# Substitutions in a minibinder against LSm3

The binder covers a surface of the U6 snRNA-associated Sm-like protein LSm3 that is built mainly from β-strands, with hydrophobic side chains lying among polar and charged ones. All structures and outcomes described here come from computational prediction, and none reflects a measured affinity.

Target sequence: MTEEKEAAPIVLGTTVEEPLDLIRLSLDERVYVKMRNDREIRGRLHAFDQHLNMVLAQAEETVTRVEMDEESFEQVYRQTKRNIPMVFVRGDCVILVSPPMRT

Starting binder, 91 residues: PIAVKEAIVSGLSGSPVEDAKYAADILISMLEQAKNLSEEQKQAYKNIDWGELLEALIENLEEEGYLEITEENAEEIEEAIEEVEEAQNAQ

The two are predicted to dock like this:
């Protein structure tokens, strides 16, 4: 028997009100935020508004960059991770918000 | 100490005053969400120093070169910070 009731990521850009209800329920919980420019942040949802602007606490930011090695002509992916005590996230940069898993 | 960074500065292109005011309006919008929160969640909002949050964001933007504080804009930027502080105090 497989369980399909695992928490699913909120799909953004469709309906605002339903995603906001799920985000409100995630307040003070750790969330995953996928953003533009190959940036991801995991952190505790400290505050938010109806436009998905958020303040995350105890956050871990991961930024992925692509560099070209001029000698090999290969693309090299470079990730920078940093811990940020408190970070402001602009809602217009947000692609996806994933609440914590329920189980 | 509270450190706030706008980790996502991908689209910043406004004037310093407009950027500070925009950030202030966002923080005020977050404070307004408190009406939809439980009492425990409202307490968490009160534990945040929202004025200091905006100040730290503005300082970070200036340090990284996205914002320049001048004599002409300093009062308007301070007014944005005061707006956030007043909104928090109204909670």
């Amino acid at each position: 028997m497989t369980e399909e009731k695992e928490a699913a990521p909120i799909v953004l850009g469709t309906t605002v009100e339903e995603p906001l209800d799920l985000i409100r329920l995630s307040l003070d919980e750790r969330v995953y935020v996928k953003m533009r420019n190959d940036r991801e942040i995991r952190g505790r949802l400290h505050a938010f508004d109806q436009h998905l602007n958020m303040v995350l606490a105890q956050a871990e930011e991961t930024v992925t960059r692509v560099e070209m090695d001029e000698e090999s002509f290969e693309q090299v992916y470079r990730q920078t991770k940093r811990n940020i005590p408190m970070v402001f996230v602009r809602g217009d940069c947000v692609i996806l918000v994933s609440p914590p898993m329920r189980t | 100490p509270i450190a706030v960074k706008e980790a996502i500065v991908s689209g910043l292109s406004g004037s310093p005053v407009e950027d500070a005011k925009y950030a202030a309006d966002i923080l005020i919008s977050m404070l307004e969400q408190a009406k939809n929160l439980s009492e425990e969640q409202k307490q968490a909002y009160k534990n945040i120093d929202w004025g200091e949050l905006l100040e730290a964001l503005i300082e970070n933007l200036e340090e990284e070169g996205y914002l320049e504080i001048t004599e002409e804009n300093a009062e308007e930027i301070e007014e944005a910070i005061e707006e956030v502080e007043e909104a928090q105090n109204a909670q």

Initially, the binder's N-terminal segment makes backbone hydrogen bonds with target M86, and its first helix lies across target A47–Q50 and N53–V55. The second helix meets target L27, and the third meets target V55 and F88. Each mutant is made from and compared with the working design, the best sequence so far.

## G11R/I48V

Due to G11R/I48V, the predicted interaction is severely undermined. Binder G11 only grazes target R90, while binder I48 rests against target H46. The mutant cannot be placed reliably. Arginine may repel R90 and valine may fall short of H46, but the two effects cannot be separated.

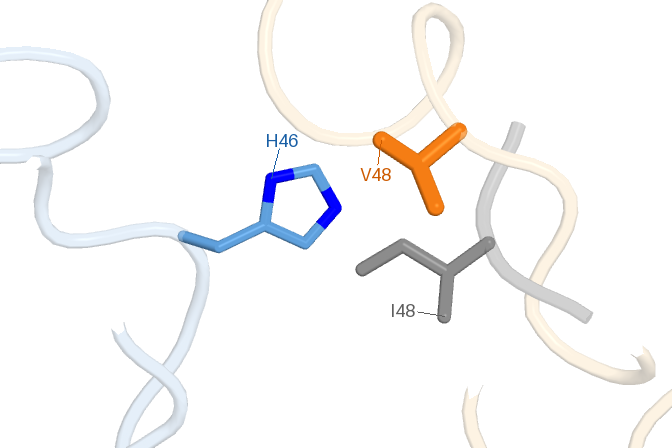
Binder I48V beside target H46, with the old side chain gray, the new one orange and the target residue blue. Throughout, dashed lines are the polar contacts of just the one model drawn; the description keeps to bonds found in a majority of the models.

## M30Y

M30Y is predicted to leave the binder less able to bind LSm3. In the first helix, M30 nestles among target A47, F48, D49, N53, M54 and V55. The mutant's position is uncertain, but a rigid, bulky ring probably fits this site less well than flexible methionine.

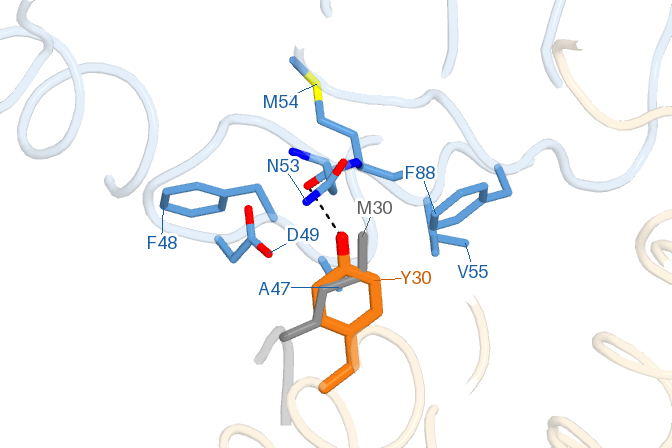
Binder M30Y among target A47–D49, N53–V55 and F88.

## S29A

Carrying S29A, the modelled complex appears far less stable than that of the working design. S29, in the first helix, hydrogen-bonds to target D49 and Q50. No dependable arrangement emerges for the mutant. Since alanine differs only in lacking the hydroxyl, those bonds probably matter.

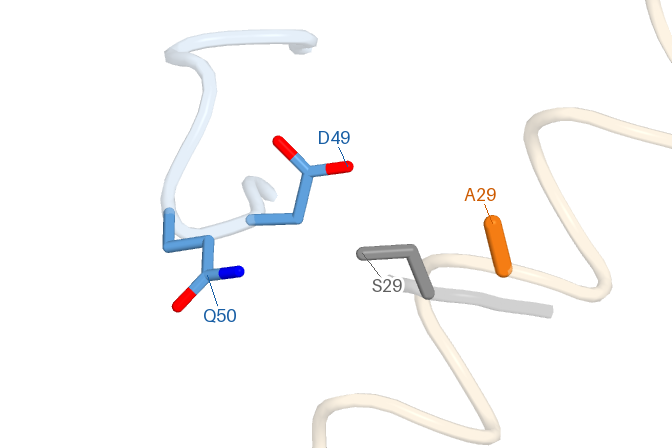
Binder S29A with target D49 and Q50.

## S29H

With S29H, the computed interaction is weakened, and the binding geometry becomes unclear. Histidine can form hydrogen bonds, which may be why it costs less than alanine, but its ring is probably too large to reproduce serine's approach to target D49 and Q50.

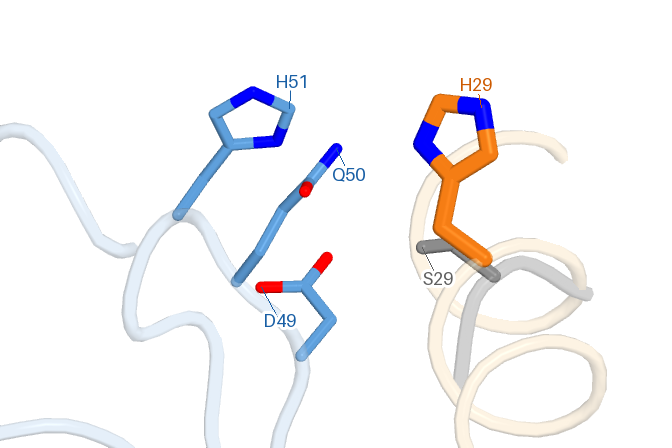
Binder S29H with target D49, Q50 and H51.

## Y45V

The Y45V mutant is expected to be much less able to bind. Y45, in the second helix, lies against target L27 and A47 and hydrogen-bonds to the backbone of target F48. The new contacts are unresolved, but valine has neither the reach nor the hydroxyl that these roles seem to require.

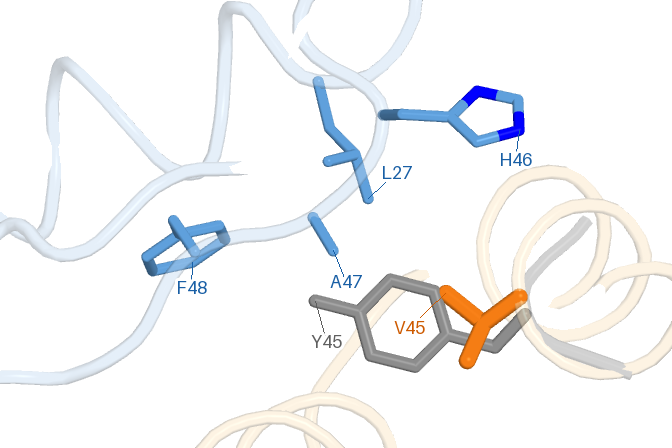
Binder Y45V, laid onto the working design's pose, with target L27 and H46–F48.

## I26L

With I26L, the predicted complex looks less stable. I26, in the first helix, contacts target N53 and F88, and the mutant has no reliable placement. Leucine retains the size and hydrophobicity of isoleucine, so side-chain shape is the likely difficulty.

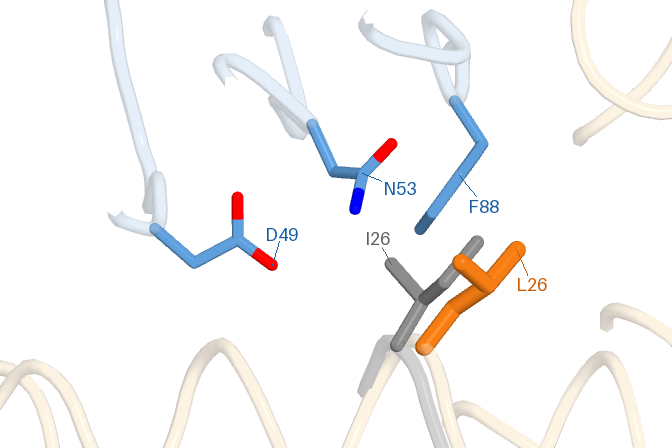
Binder I26L with target D49, N53 and F88.

## A3Y/Q33K

Owing to A3Y/Q33K, the modelled interaction is greatly weakened. Binder A3 pairs through its backbone with target M86, while binder Q33 lies against target F48 and D49 and hydrogen-bonds to Q50. Added bulk in the loop or loss of the glutamine amide could be responsible, and no trustworthy structure distinguishes them.

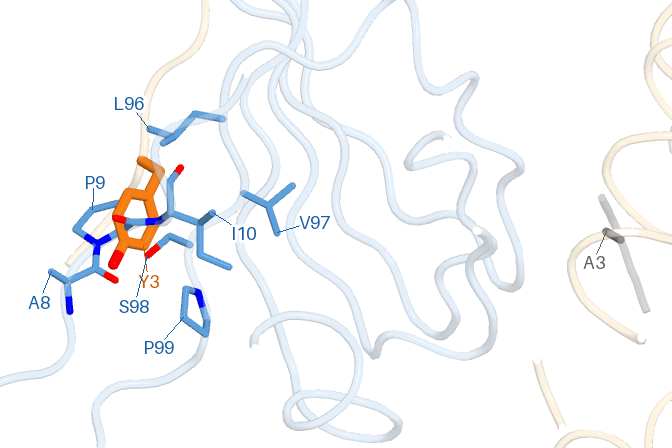
Binder A3Y, overlaid on the working design's pose, with target A8–I10 and L96–P99.

## I26N/Y45W

I26N/Y45W is predicted to leave the binder far less able to engage the target, and its orientation is uncertain. Asparagine brings an amide to the position facing target N53 and F88. Tryptophan enlarges the ring beside target L27 and A47 and lacks tyrosine's hydroxyl. Either change could disturb the fit.

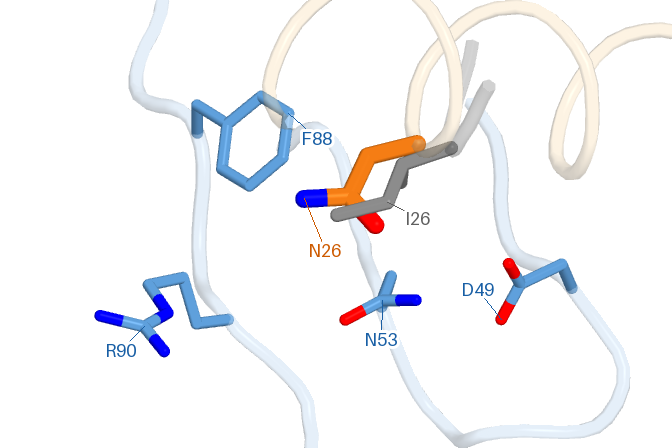
Binder I26N, laid onto the working design's pose, with target D49, N53, F88 and R90.

## A44V

Carrying A44V, the modelled complex appears more stable. A44, in the second helix, has no consistent target contact, whereas valine reaches target D28 and H46. Its extra methyl groups probably fill unused space beside binder Y45. A44V is carried forward into the working design.

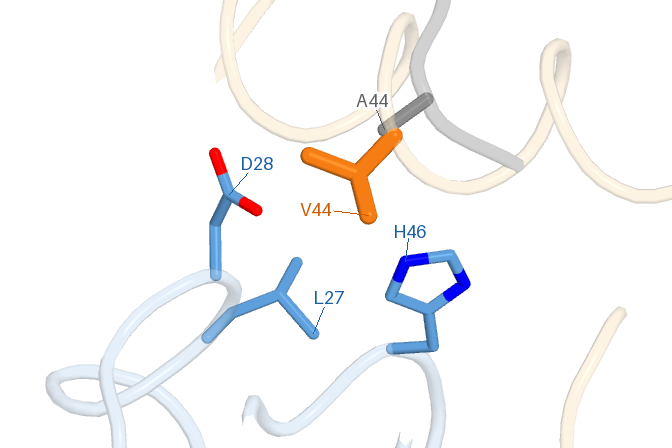
Binder A44V with target L27, D28 and H46.

## S10E/L37Q

Due to S10E/L37Q, the predicted interaction is strongly undermined. Binder S10, on the strand, only brushes target R90, while binder L37, in a loop, sits against target R24, L27 and F48. The mutant cannot be positioned with confidence. Glutamine may suit that largely nonpolar patch poorly, although the glutamate could also contribute.

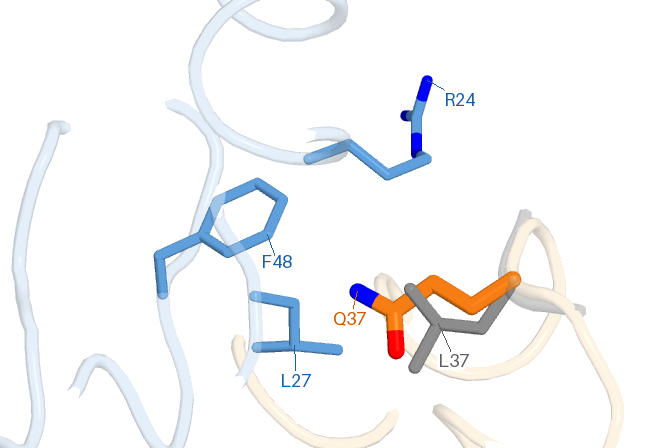
Binder L37Q with target R24, L27 and F48.

## Q33G/V44E

The Q33G/V44E mutant is expected to bind much less well, and it yields no dependable geometry. Glycine removes the side chain that meets target F48, D49 and Q50, and it may loosen the first helix. Glutamate puts a negative charge where valine touches target D28, so repulsion is also plausible.

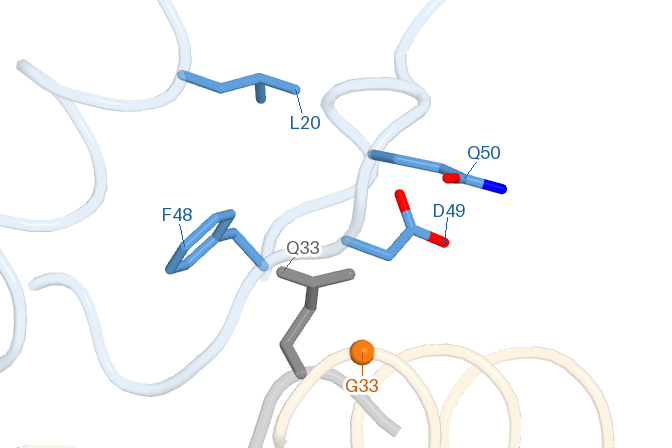
Binder Q33G with target L20, F48, D49 and Q50.

## M30H/L57M

With M30H/L57M, the computed complex appears far less stable. In the working design, M30 fills its site around target A47 and V55 and also touches target F88, as does L57 from the third helix. The mutant's contacts are undetermined. Burying a polar histidine is probably costly, but its effect is not isolated from that of L57M.

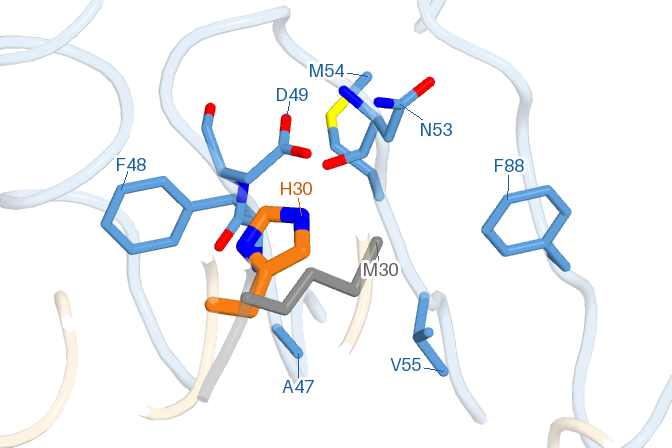
Binder M30H, overlaid on the working design's pose, with target A47–D49, N53–V55 and F88.

## Y45I/L57E

As a result of Y45I/L57E, the modelled interaction is sharply weakened, with no clear binding mode. Like valine, isoleucine cannot replace tyrosine's hydrogen bond to the backbone of target F48. Glutamate meanwhile brings charge to a hydrophobic contact with target F88. Both may be unfavorable.

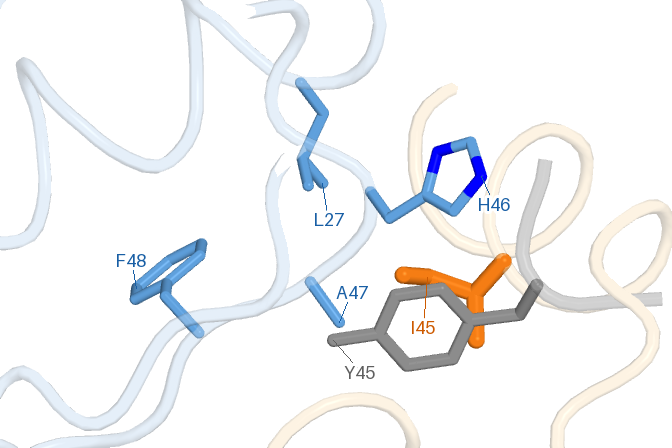
Binder Y45I with target L27 and H46–F48.

## S10R/M30I

S10R/M30I is predicted to leave the binder much less able to bind. Where serine skims target R90, arginine lies near target R39 and may be repelled. Isoleucine keeps methionine's contacts with target A47, F48, D49 and N53 but loses M54, V55 and F88, suggesting an underfilled site. Elsewhere, binder L27 gains contact with target F88, and binder S29 no longer packs against target D49. Neither substitution can be blamed alone.

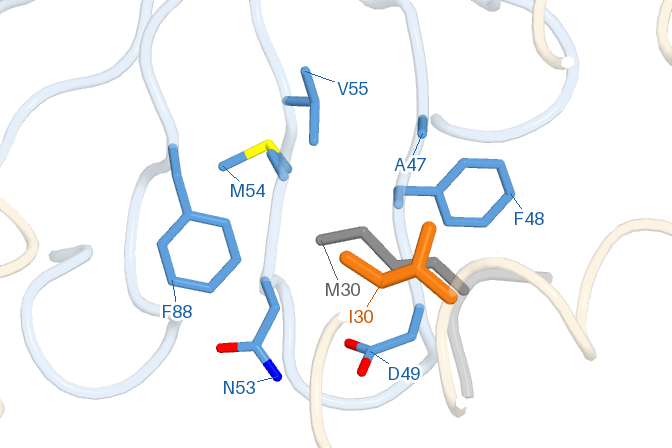
Binder M30I among target A47–D49, N53–V55 and F88.

## L12S/Q33H

Carrying L12S/Q33H, the predicted complex looks far less stable, and its arrangement is doubtful. Binder L12, in a loop, has no persistent target contact, so any effect there may be indirect. Histidine may fail to reproduce the hydrogen bond from binder Q33 to target Q50, or its packing against target F48 and D49.

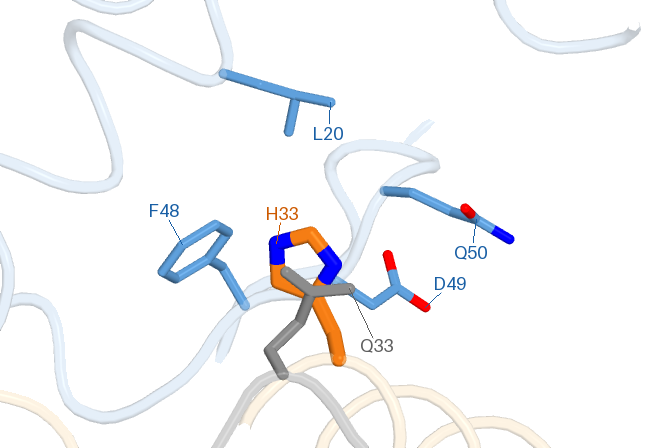
Binder Q33H with target L20, F48, D49 and Q50.

## I26S

Due to I26S, the predicted interaction is reinforced. Serine retains isoleucine's contacts with target N53 and F88 and adds a hydrogen bond to N53. Binder D19 also gains a salt bridge with target R90, while binder Q33 loses its packing against target F48. Taken with the leucine and asparagine mutants, this suggests that the site favors a small hydrogen-bonding side chain. I26S joins A44V in the working design.

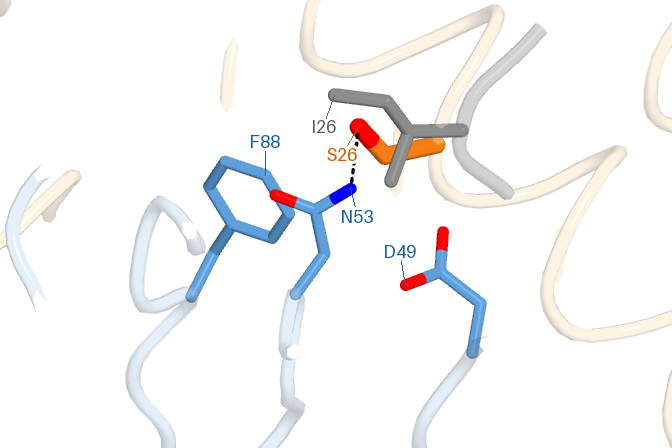
Binder I26S with target D49, N53 and F88.

## E6G

The E6G mutant is expected to be less able to bind. E6, on the binder's strand, makes only glancing contact with target M86. Glycine lightly touches target I84, P85 and M86, and the binder shifts position. These faint contacts do not explain the result, though glycine's flexibility may destabilize the strand.

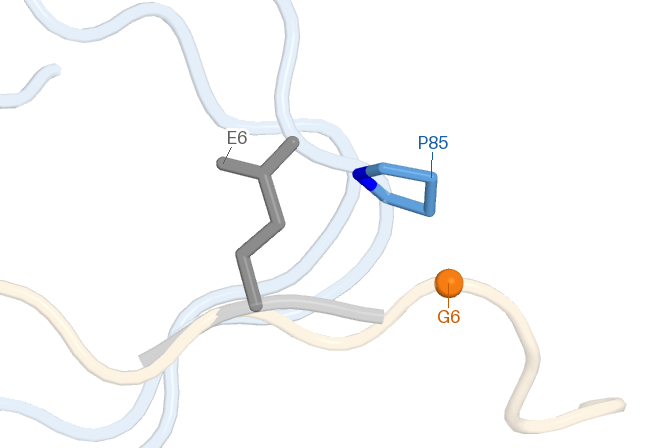
Binder E6G beside target P85, with the previous binder laid onto the new pose.

## V9L/S10I

Carrying V9L/S10I, the modelled complex appears more stable than that of the working design. Beforehand, binder V9 contacts target M35 and binder S10 just reaches target C93. Afterward, L9 lies against target F88, while I10 sits among target M35, R39, I41 and V87 and forms backbone hydrogen bonds with F88 and R90. The larger hydrophobic pair probably seats the strand better, although neither substitution is tested alone.

Elsewhere, binder S26 gains a hydrogen bond to target D49, and binder L27 and L53 gain contacts with target F88 and M86, respectively. Binder S29, M30 and L37 lose their respective packing against target D49, F88 and F48. Both substitutions are retained.

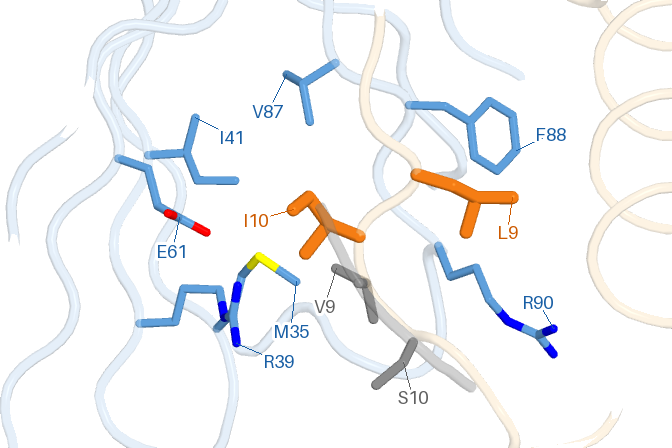
Binder V9L/S10I with target M35, R39, I41, V87, F88 and R90, the previous binder laid onto the new pose.

## V9L/S10I/I26S/A44V

The best design overall combines these four substitutions. It is predicted to bind far better than the starting binder, and its interface is modelled with confidence.

Final sequence: PIAVKEAILIGLSGSPVEDAKYAADSLISMLEQAKNLSEEQKQVYKNIDWGELLEALIENLEEEGYLEITEENAEEIEEAIEEVEEAQNAQ

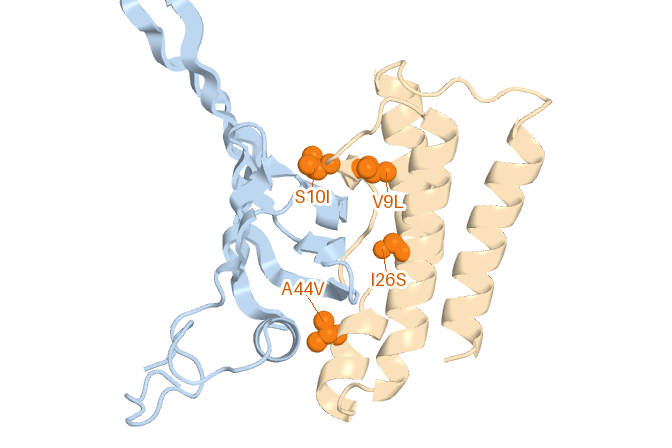
The whole final complex, with the target pale blue, the binder pale orange and the side chains that differ from the start as orange spheres.

## What LSm3 wants from a binder

The predictions favor a binder strand that pairs through positions 6, 8 and 10 with the backbone of target M86, F88 and R90. Hydrophobic side chains at binder positions 9 and 10 together suit target F88 and the patch around M35 and I41. Glycine at position 6 is disfavored, and charged residues at position 10 appear only in poorly ranked double mutants.

On the first helix, the favored pattern is serine at positions 26 and 29, near the target's polar D49, Q50 and N53, with a long, flexible methionine at position 30. Binder D19 complements target R90. Leucine at 26, alanine or histidine at 29 and tyrosine at 30 each weaken predicted binding.

On the second helix, the predictions favor valine at position 44, against target D28 and H46, and tyrosine at 45, which combines packing with a hydrogen bond to the target backbone. Valine at 45 is strongly disfavored. Binder Q33, L37, I48 and L57 are best retained, and acidic side chains facing target D28 or F88 are best avoided, although that evidence comes only from paired substitutions.